Interviewer: The target is the carrier domain of the non-reducing polyketide synthase Preu6 from Preussia isomera: NDIGPVLKSLISNYTGLIEEDVSEDSPLVDLGLDSLSSVEFASEIGTKFGVTLDADTVGDLTLHSLCQRLSGTSNVVSQKM

The starting design is a 71-residue minibinder: PSEREEDERVVNALEAYAKRQGKGVAAVRDARRIYREKPPSSAEYKRAERAMKILAEMYKAEGFDVEAHLQ

Co-folded model of the target and the binder:
């Protein structure tokens, strides 16, 4: 699906790595996502995918686990909000 | 009030909330460190300000009002 390429691009932007260096199985903190970038990254994921991530734990995720989480999330059409 | 004074007020309020919720604590601690160690004109300082504004907006969506906490 097109989620994986979007996530890789976002990870590249917030870590400073080129996309070829973004390993699917490396925790984001190990790719260079720091505490401040984690806040920004979590916010953008919320904006683009409607999923709330915790900035303290996002660095422990990987591209692979993010893809799984976001691919498994149905877009819940709000019945009210 | 100076930019640094306002930044310090915001970080103090956010830290209290972040510690209770167990989220955003590392970012708040790093921002406080940057505010004390870097000049306000530095890119690193400005990045910390941006991150703290984002975090404050996220907390406000959860029902935390930084201004009310300071009073």
């Amino acid at each position: 699906n097109d989620i994986g390429p979007v996530l890789k691009s976002l990870i590249s932007n917030y870590t400073g790595l080129i996309e070829e260096d973004v390993s699917e199985d490396s925790p984001l903190v190990d790719l260079g996502l720091d505490s401040l970038s984690s806040v920004e990254f979590a916010s953008e994921i919320g904006t683009k995918f409607g999923v709330t991530l915790d900035a303290d734990t996002v660095g422990d995720l990987t591209l692979h686990s993010l893809c799984q989480r976001l691919s498994g999330t149905s877009n819940v059409v709000s019945q009210k909000m | 009030p100076s930019e640094r004074e306002e930044d310090e007020r915001v970080v103090n309020a956010l830290e209290a909330y972040a510690k209770r919720q167990g989220k955003g604590v590392a970012a708040v601690r790093d921002a406080r460190r940057i505010y004390r160690e870097k000049p306000p004109s530095s890119a690193e300082y400005k990045r910390a300000e941006r991150a703290m504004k984002i975090l404050a907006e996220m907390y406000k969506a959860e029902g935390f009002d930084v201004e009310a906490h300071l009073q």

Where do they meet?

Designer: Along a helical stretch of the target and nearby loops. On binder helix 2, Ala27 rests against target Ser35, and Asp30 hydrogen-bonds to it. On helix 3, Arg47 forms a salt bridge with target Asp34, while Ala51, Ile54 and Leu55 cover target Leu36, Val39 and Glu40. In a binder loop, Lys23 meets target Asp54, and Gly24 makes a backbone hydrogen bond to target Asp56. All structures and outcomes here are computed, with none confirmed by measurement.

Interviewer: The first round changes the binder by Lys23Arg, Val25Leu, Met52Val and Leu55Met. What happens?

Designer: The set is predicted to be tolerated, without gain, so the start remains the running best. Arg23 gives up target Asp54 and only grazes Asp56, while Met55 covers target Val39 as leucine did. Binder Asp30 gains contact with target Leu36, but binder Arg47 loses its salt bridge, so gains and losses may cancel.

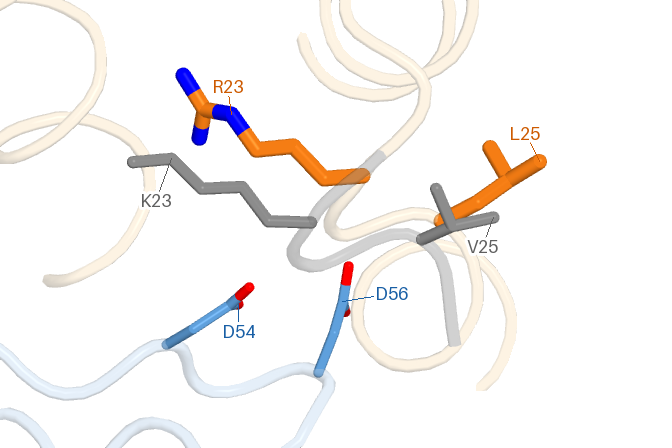
Lys23Arg and Val25Leu near target Asp54 and Asp56, with old side chains gray, new ones orange and target residues blue. Throughout, dashed lines are the polar contacts of just the one model drawn; the text follows the consensus of the predictions, so the two can differ.

Interviewer: What about Gln21Ala, Gly24Leu, Tyr35Phe and Lys38Leu?

Designer: They come out neutral in the prediction and are not kept. Leu24 preserves the backbone hydrogen bond and leans on target Ala55 and Asp56, but binder Leu55 slips off target Val39. The other changed positions have no lasting contact with the target.

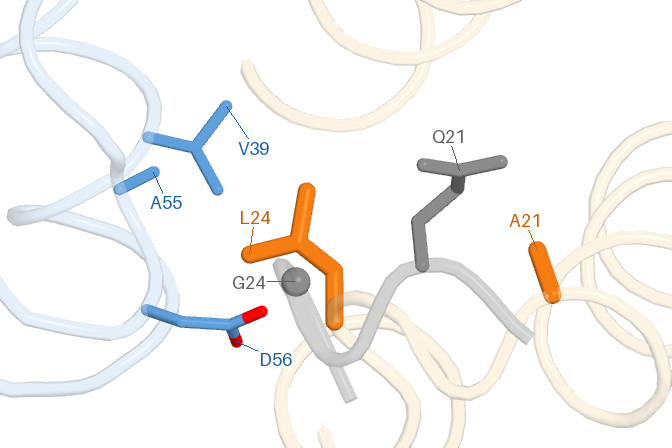
Gly24Leu and Gln21Ala, with target Val39, Ala55 and Asp56.

Interviewer: And Ala27Leu with Met58Leu?

Designer: That pair is predicted to be damaging. Ala27 sat against target Ser35, and Met58 skimmed target Val39, Ser43 and Leu53, but the variant cannot be placed reliably. Leucine may be too large at position 27, though either change could be responsible.

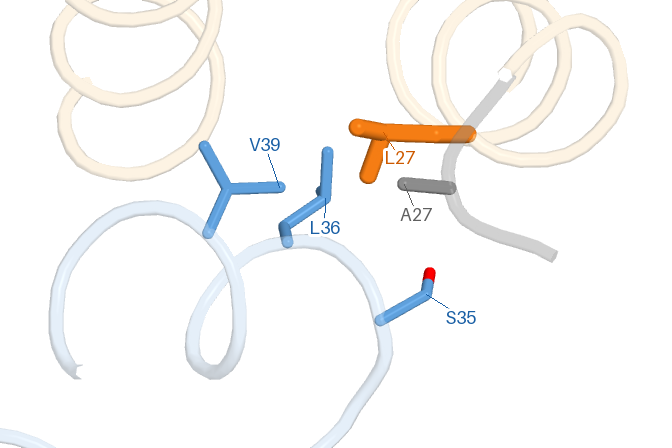
Ala27Leu, with target Ser35, Leu36 and Val39.

Interviewer: How do Ile34Phe and Met52Gln fare?

Designer: Predicted binding suffers. Both original side chains only brushed target Leu36, and no dependable arrangement emerges afterward. Extra bulk or polarity might disturb the binder's own helix packing, but the contacts don't settle it.

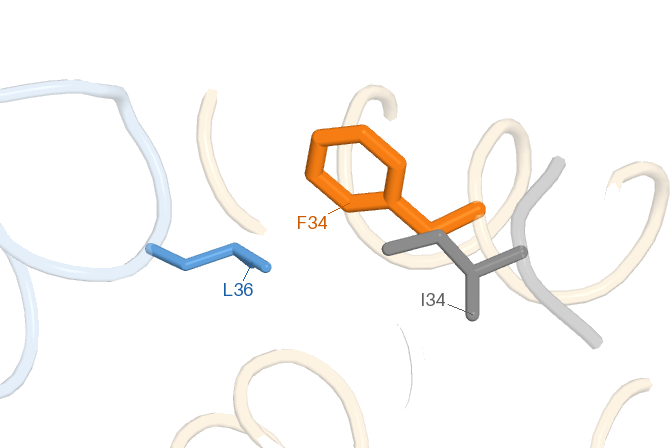
Ile34Phe beside target Leu36.

Interviewer: Next come Gly24Arg, Asp30Arg, Arg47Leu and Leu55Trp.

Designer: Together they are predicted to be severely damaging, and the binder's position becomes uncertain. They remove the side chains that bonded to target Ser35 and Asp34, and add bulk near target Asp56 and Val39. Losing those polar anchors is a plausible cause, though no change is isolated.

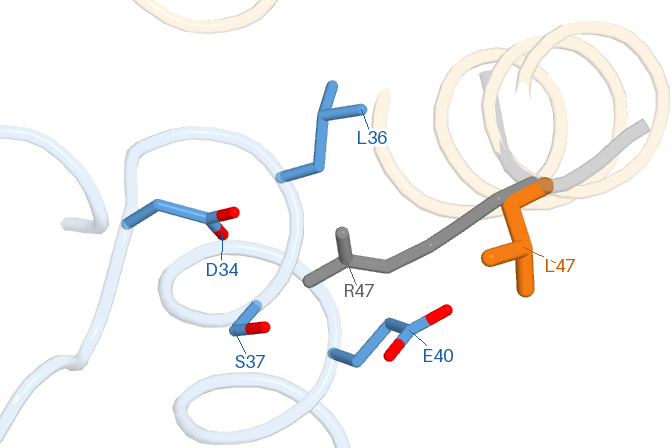
Arg47Leu, with the variant laid onto the earlier design's pose, near target Asp34, Leu36, Ser37 and Glu40.

Interviewer: Still from the starting design, what do Arg47Lys and Ala68Glu do?

Designer: They are predicted to be advantageous, and both enter the running best. Lys47 keeps the salt bridge to target Asp34, adds packing against Leu36 and Ser37, and hydrogen-bonds to Ser37. Lysine's compact charged tip may fit where arginine's broad one cannot. Binder position 68, in a loop, makes no steady contact either way.

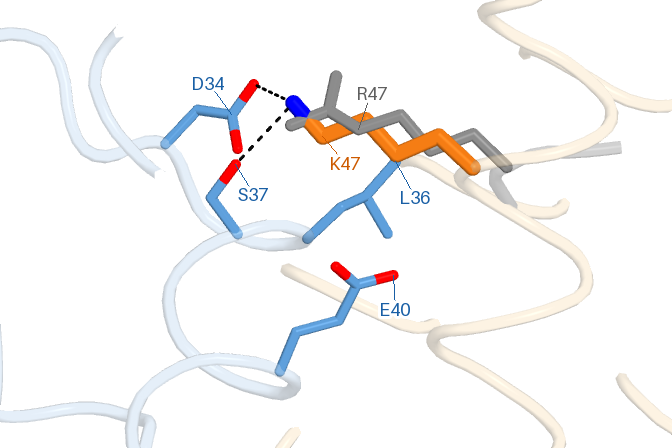
Arg47Lys, with target Asp34, Leu36, Ser37 and Glu40.

Interviewer: What follows from adding Ala27Thr and Leu55Tyr?

Designer: A damaging result, by the prediction. Thr27 still meets target Ser35, and Tyr55 lies against target Val39 and Ala55, whereas leucine in the running best only grazes Val39. The contacts don't explain the loss, though larger polar groups may be awkward to bury here.

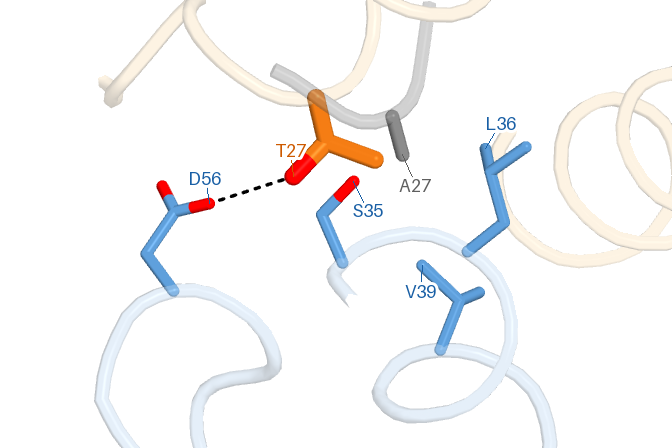
Ala27Thr, with target Ser35, Leu36, Val39 and Asp56.

Interviewer: Suppose position 47 goes back on its own, Lys47Arg?

Designer: The reversal is predicted to be damaging, so lysine stays. Arginine retains the salt bridge with target Asp34 but loses the Ser37 hydrogen bond and the packing against Leu36 and Ser37. Because binder Glu68 is still present, this isolates lysine's benefit and suggests that shape matters as well as charge.

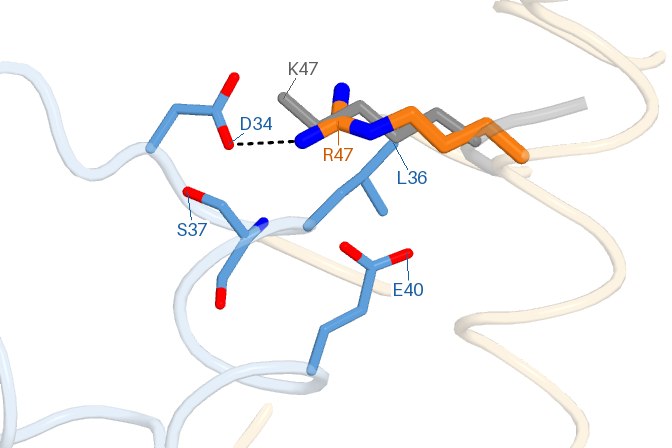
Lys47Arg, with target Asp34, Leu36, Ser37 and Glu40.

Interviewer: What does Ala31Phe do on helix 2?

Designer: It is expected to damage binding. The ring presses against target Leu36, which alanine hardly reached, and binder Ile34 joins it there. However, binder Ala27 loses target Ser35. The ring may prop that end of the helix away from the target.

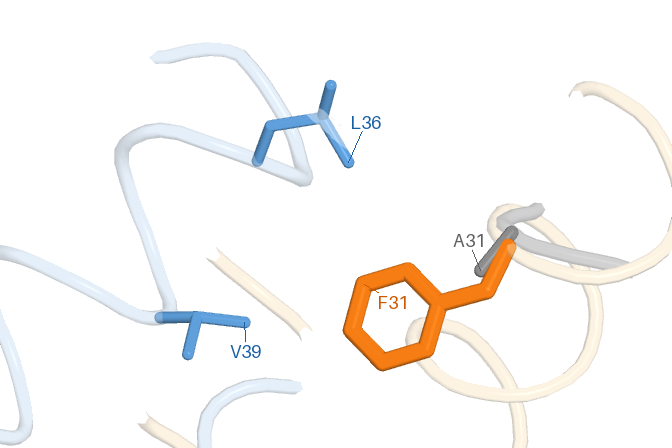
Ala31Phe, with the old binder laid onto the new pose, near target Leu36 and Val39.

Interviewer: And Gly24Ser, in the loop?

Designer: This change is predicted to be advantageous and joins the running best. Serine keeps the backbone hydrogen bond to target Asp56 and also nestles against that residue. Being less flexible than glycine, it may steady the loop as well.

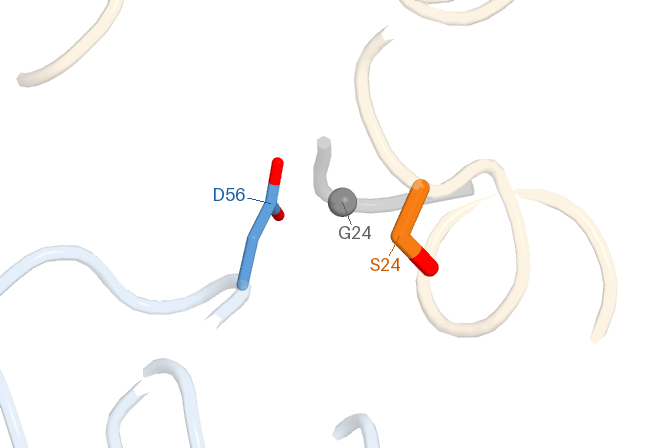
Gly24Ser, with the old binder laid onto the new pose, beside target Asp56.

Interviewer: The next round combines Glu6Met, Ser41Asp, Ala51Val and Met58Phe.

Designer: The prediction is advantageous, and all four are carried forward. Val51 keeps alanine's contacts with target Leu36 and Val39 and extends to Glu40. Phe58 adds target Val39 to methionine's Ala42 and Ser43, although binder Lys47 loses target Leu36. Binder positions 6 and 41 make no steady contact, so fuller hydrophobic packing along helix 3 is the likely explanation, but no single change can claim it.

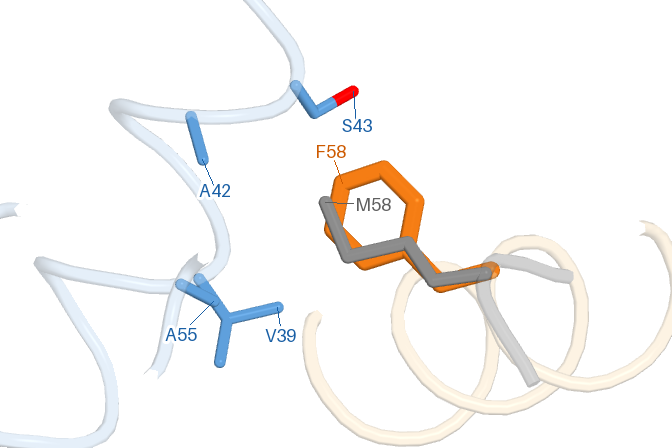
Met58Phe, with target Val39, Ala42, Ser43 and Ala55.

Interviewer: What if Ser24Gly now restores the glycine?

Designer: That is predicted to be strongly damaging. The backbone hydrogen bond survives, but the packing against target Asp56 goes. Binder Asp30 also loses target Leu36, while binder Lys47 regains it. This suggests that the serine helps seat the binder well beyond its own loop.

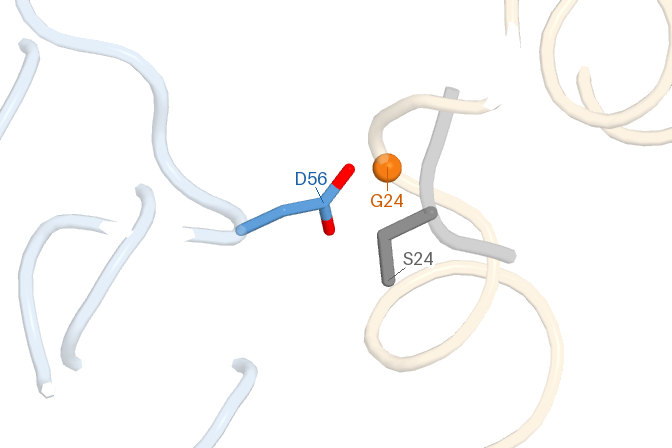
Ser24Gly, with the old binder laid onto the new pose, beside target Asp56.

Interviewer: How about Ile54Ser with Leu55Tyr?

Designer: Heavily damaging, according to the prediction. Ile54 spanned target Val39, Glu40 and Ser43, with Leu55 also on Val39, and the variant has no trustworthy placement. Serine probably leaves a hollow in the middle of the interface. Tyrosine may contribute too, having appeared in an earlier unfavorable pair.

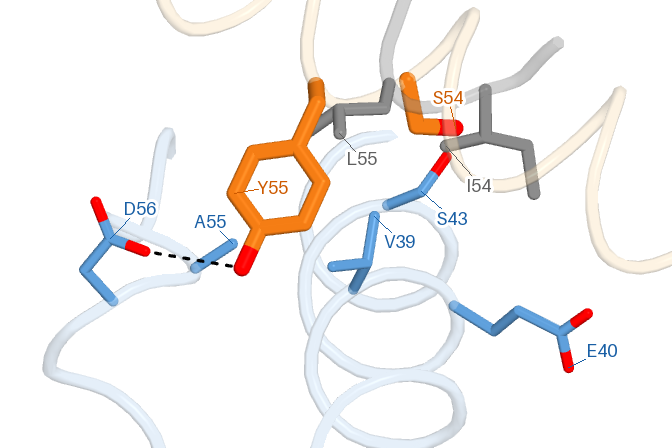
Ile54Ser and Leu55Tyr, with target Val39, Glu40, Ser43, Ala55 and Asp56.

Interviewer: And Ile34Met with Val51Trp?

Designer: These are also predicted to be very damaging. Val51 fitted against target Leu36, Val39 and Glu40, while binder Ile34 only skimmed Leu36. With no convincing complex to inspect, I can only infer that tryptophan overfills the space between the helices.

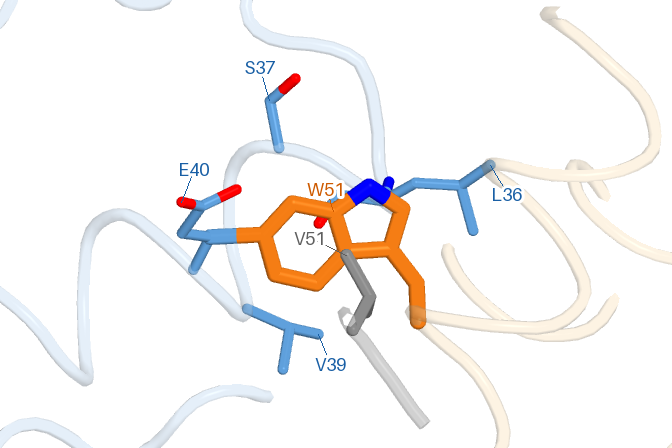
Val51Trp, with target Leu36, Ser37, Val39 and Glu40.

Interviewer: What comes of Ala27Gly and Asp30Ala?

Designer: The computed effect is damaging. Gly27 has only a glancing hold on target Ser35 and Leu36. Ala30 still touches Leu36 but cannot make aspartate's hydrogen bond to Ser35. Both changes thus loosen contact with the same serine, and glycine may also destabilize helix 2.

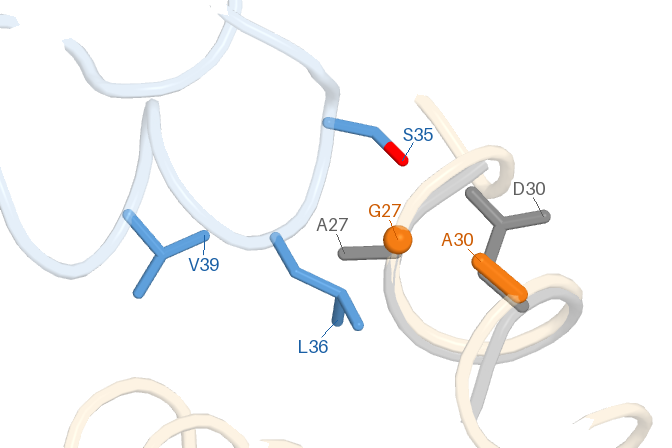
Asp30Ala and Ala27Gly, with target Ser35, Leu36 and Val39.

Interviewer: Then Ala26Arg and Val51Leu?

Designer: They are predicted to be sharply damaging. Arg26 makes firmer contact with target Ser35, but Leu51 loses target Val39. Elsewhere, binder Ser24 stops packing against target Asp56, Ile54 leaves target Glu40, and Lys47 trades its hydrogen bond to target Ser37 for a salt bridge with Glu40. Binder Phe58 now reaches target Ala55. Such scattered effects suggest a shifted binder, perhaps because leucine reaches farther than valine.

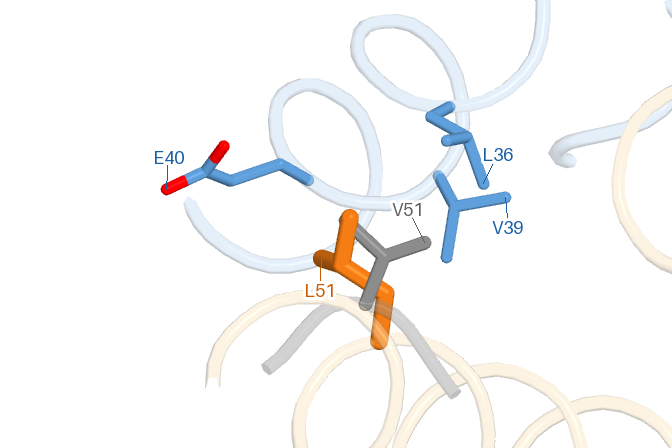
Val51Leu, with target Leu36, Val39 and Glu40.

Interviewer: And Ala26Ser alone?

Designer: It is predicted to be tolerated, leaving the running best unchanged. Serine, like alanine, scarcely reaches target Ser35. Binder Asp30 loses its hydrogen bond to that residue at no evident cost, so that bond alone may not be essential.

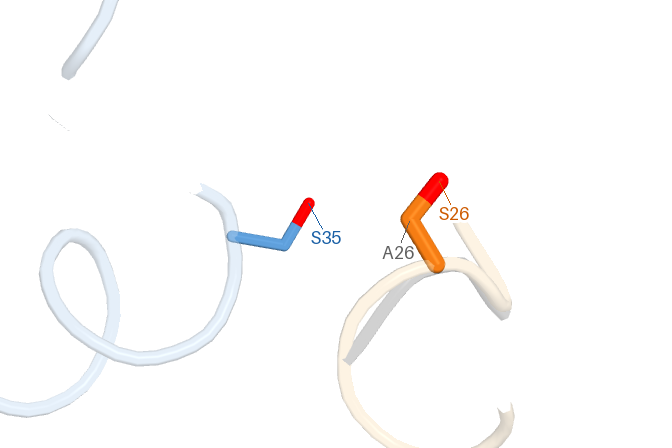
Ala26Ser beside target Ser35.

Interviewer: Which design is best overall?

Designer: The one carrying Glu6Met, Gly24Ser, Ser41Asp, Arg47Lys, Ala51Val, Met58Phe and Ala68Glu. It is predicted to be far better than the start, with a confidently modelled interface. Its sequence is: PSEREMDERVVNALEAYAKRQGKSVAAVRDARRIYREKPPDSAEYKKAERVMKILAEFYKAEGFDVEEHLQ

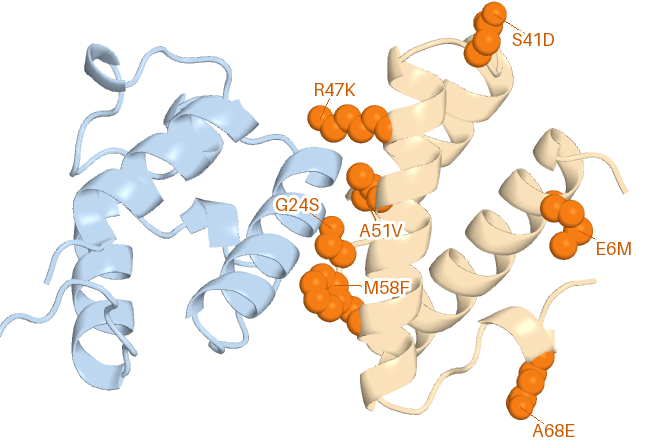
The whole final complex, with the target pale blue, the binder pale orange and side chains that differ from the start as orange spheres.

Interviewer: So what does this target want from a binder?

Designer: The predictions favor a closely fitted hydrophobic face over target Leu36, Val39, Ala42 and Ser43. Binder helix 3 supplies it with a compact valine at 51, aliphatic side chains at 54 and 55, and a phenylalanine at 58, all converging on target Val39.

Around that face, they favor polar partners. Binder position 47 does better as lysine than arginine, and in the final model it hydrogen-bonds to target Ser37, while binder Arg50 pairs with target Glu40. Binder Ala27 and Asp30 hold target Ser35, and serine at binder position 24 suits target Asp56 better than glycine does. Lys47 and Ser24 have the firmest support, because each was reversed on its own.

The predictions disfavor a large ring at binder position 31. Less certainly, since these changes came in combinations, they argue against replacing alanine at 27, going larger than valine at 51, shrinking 54 to serine or placing tyrosine at 55. Added bulk appears to help only where the binder stays seated against target Ser35, Val39 and Asp56.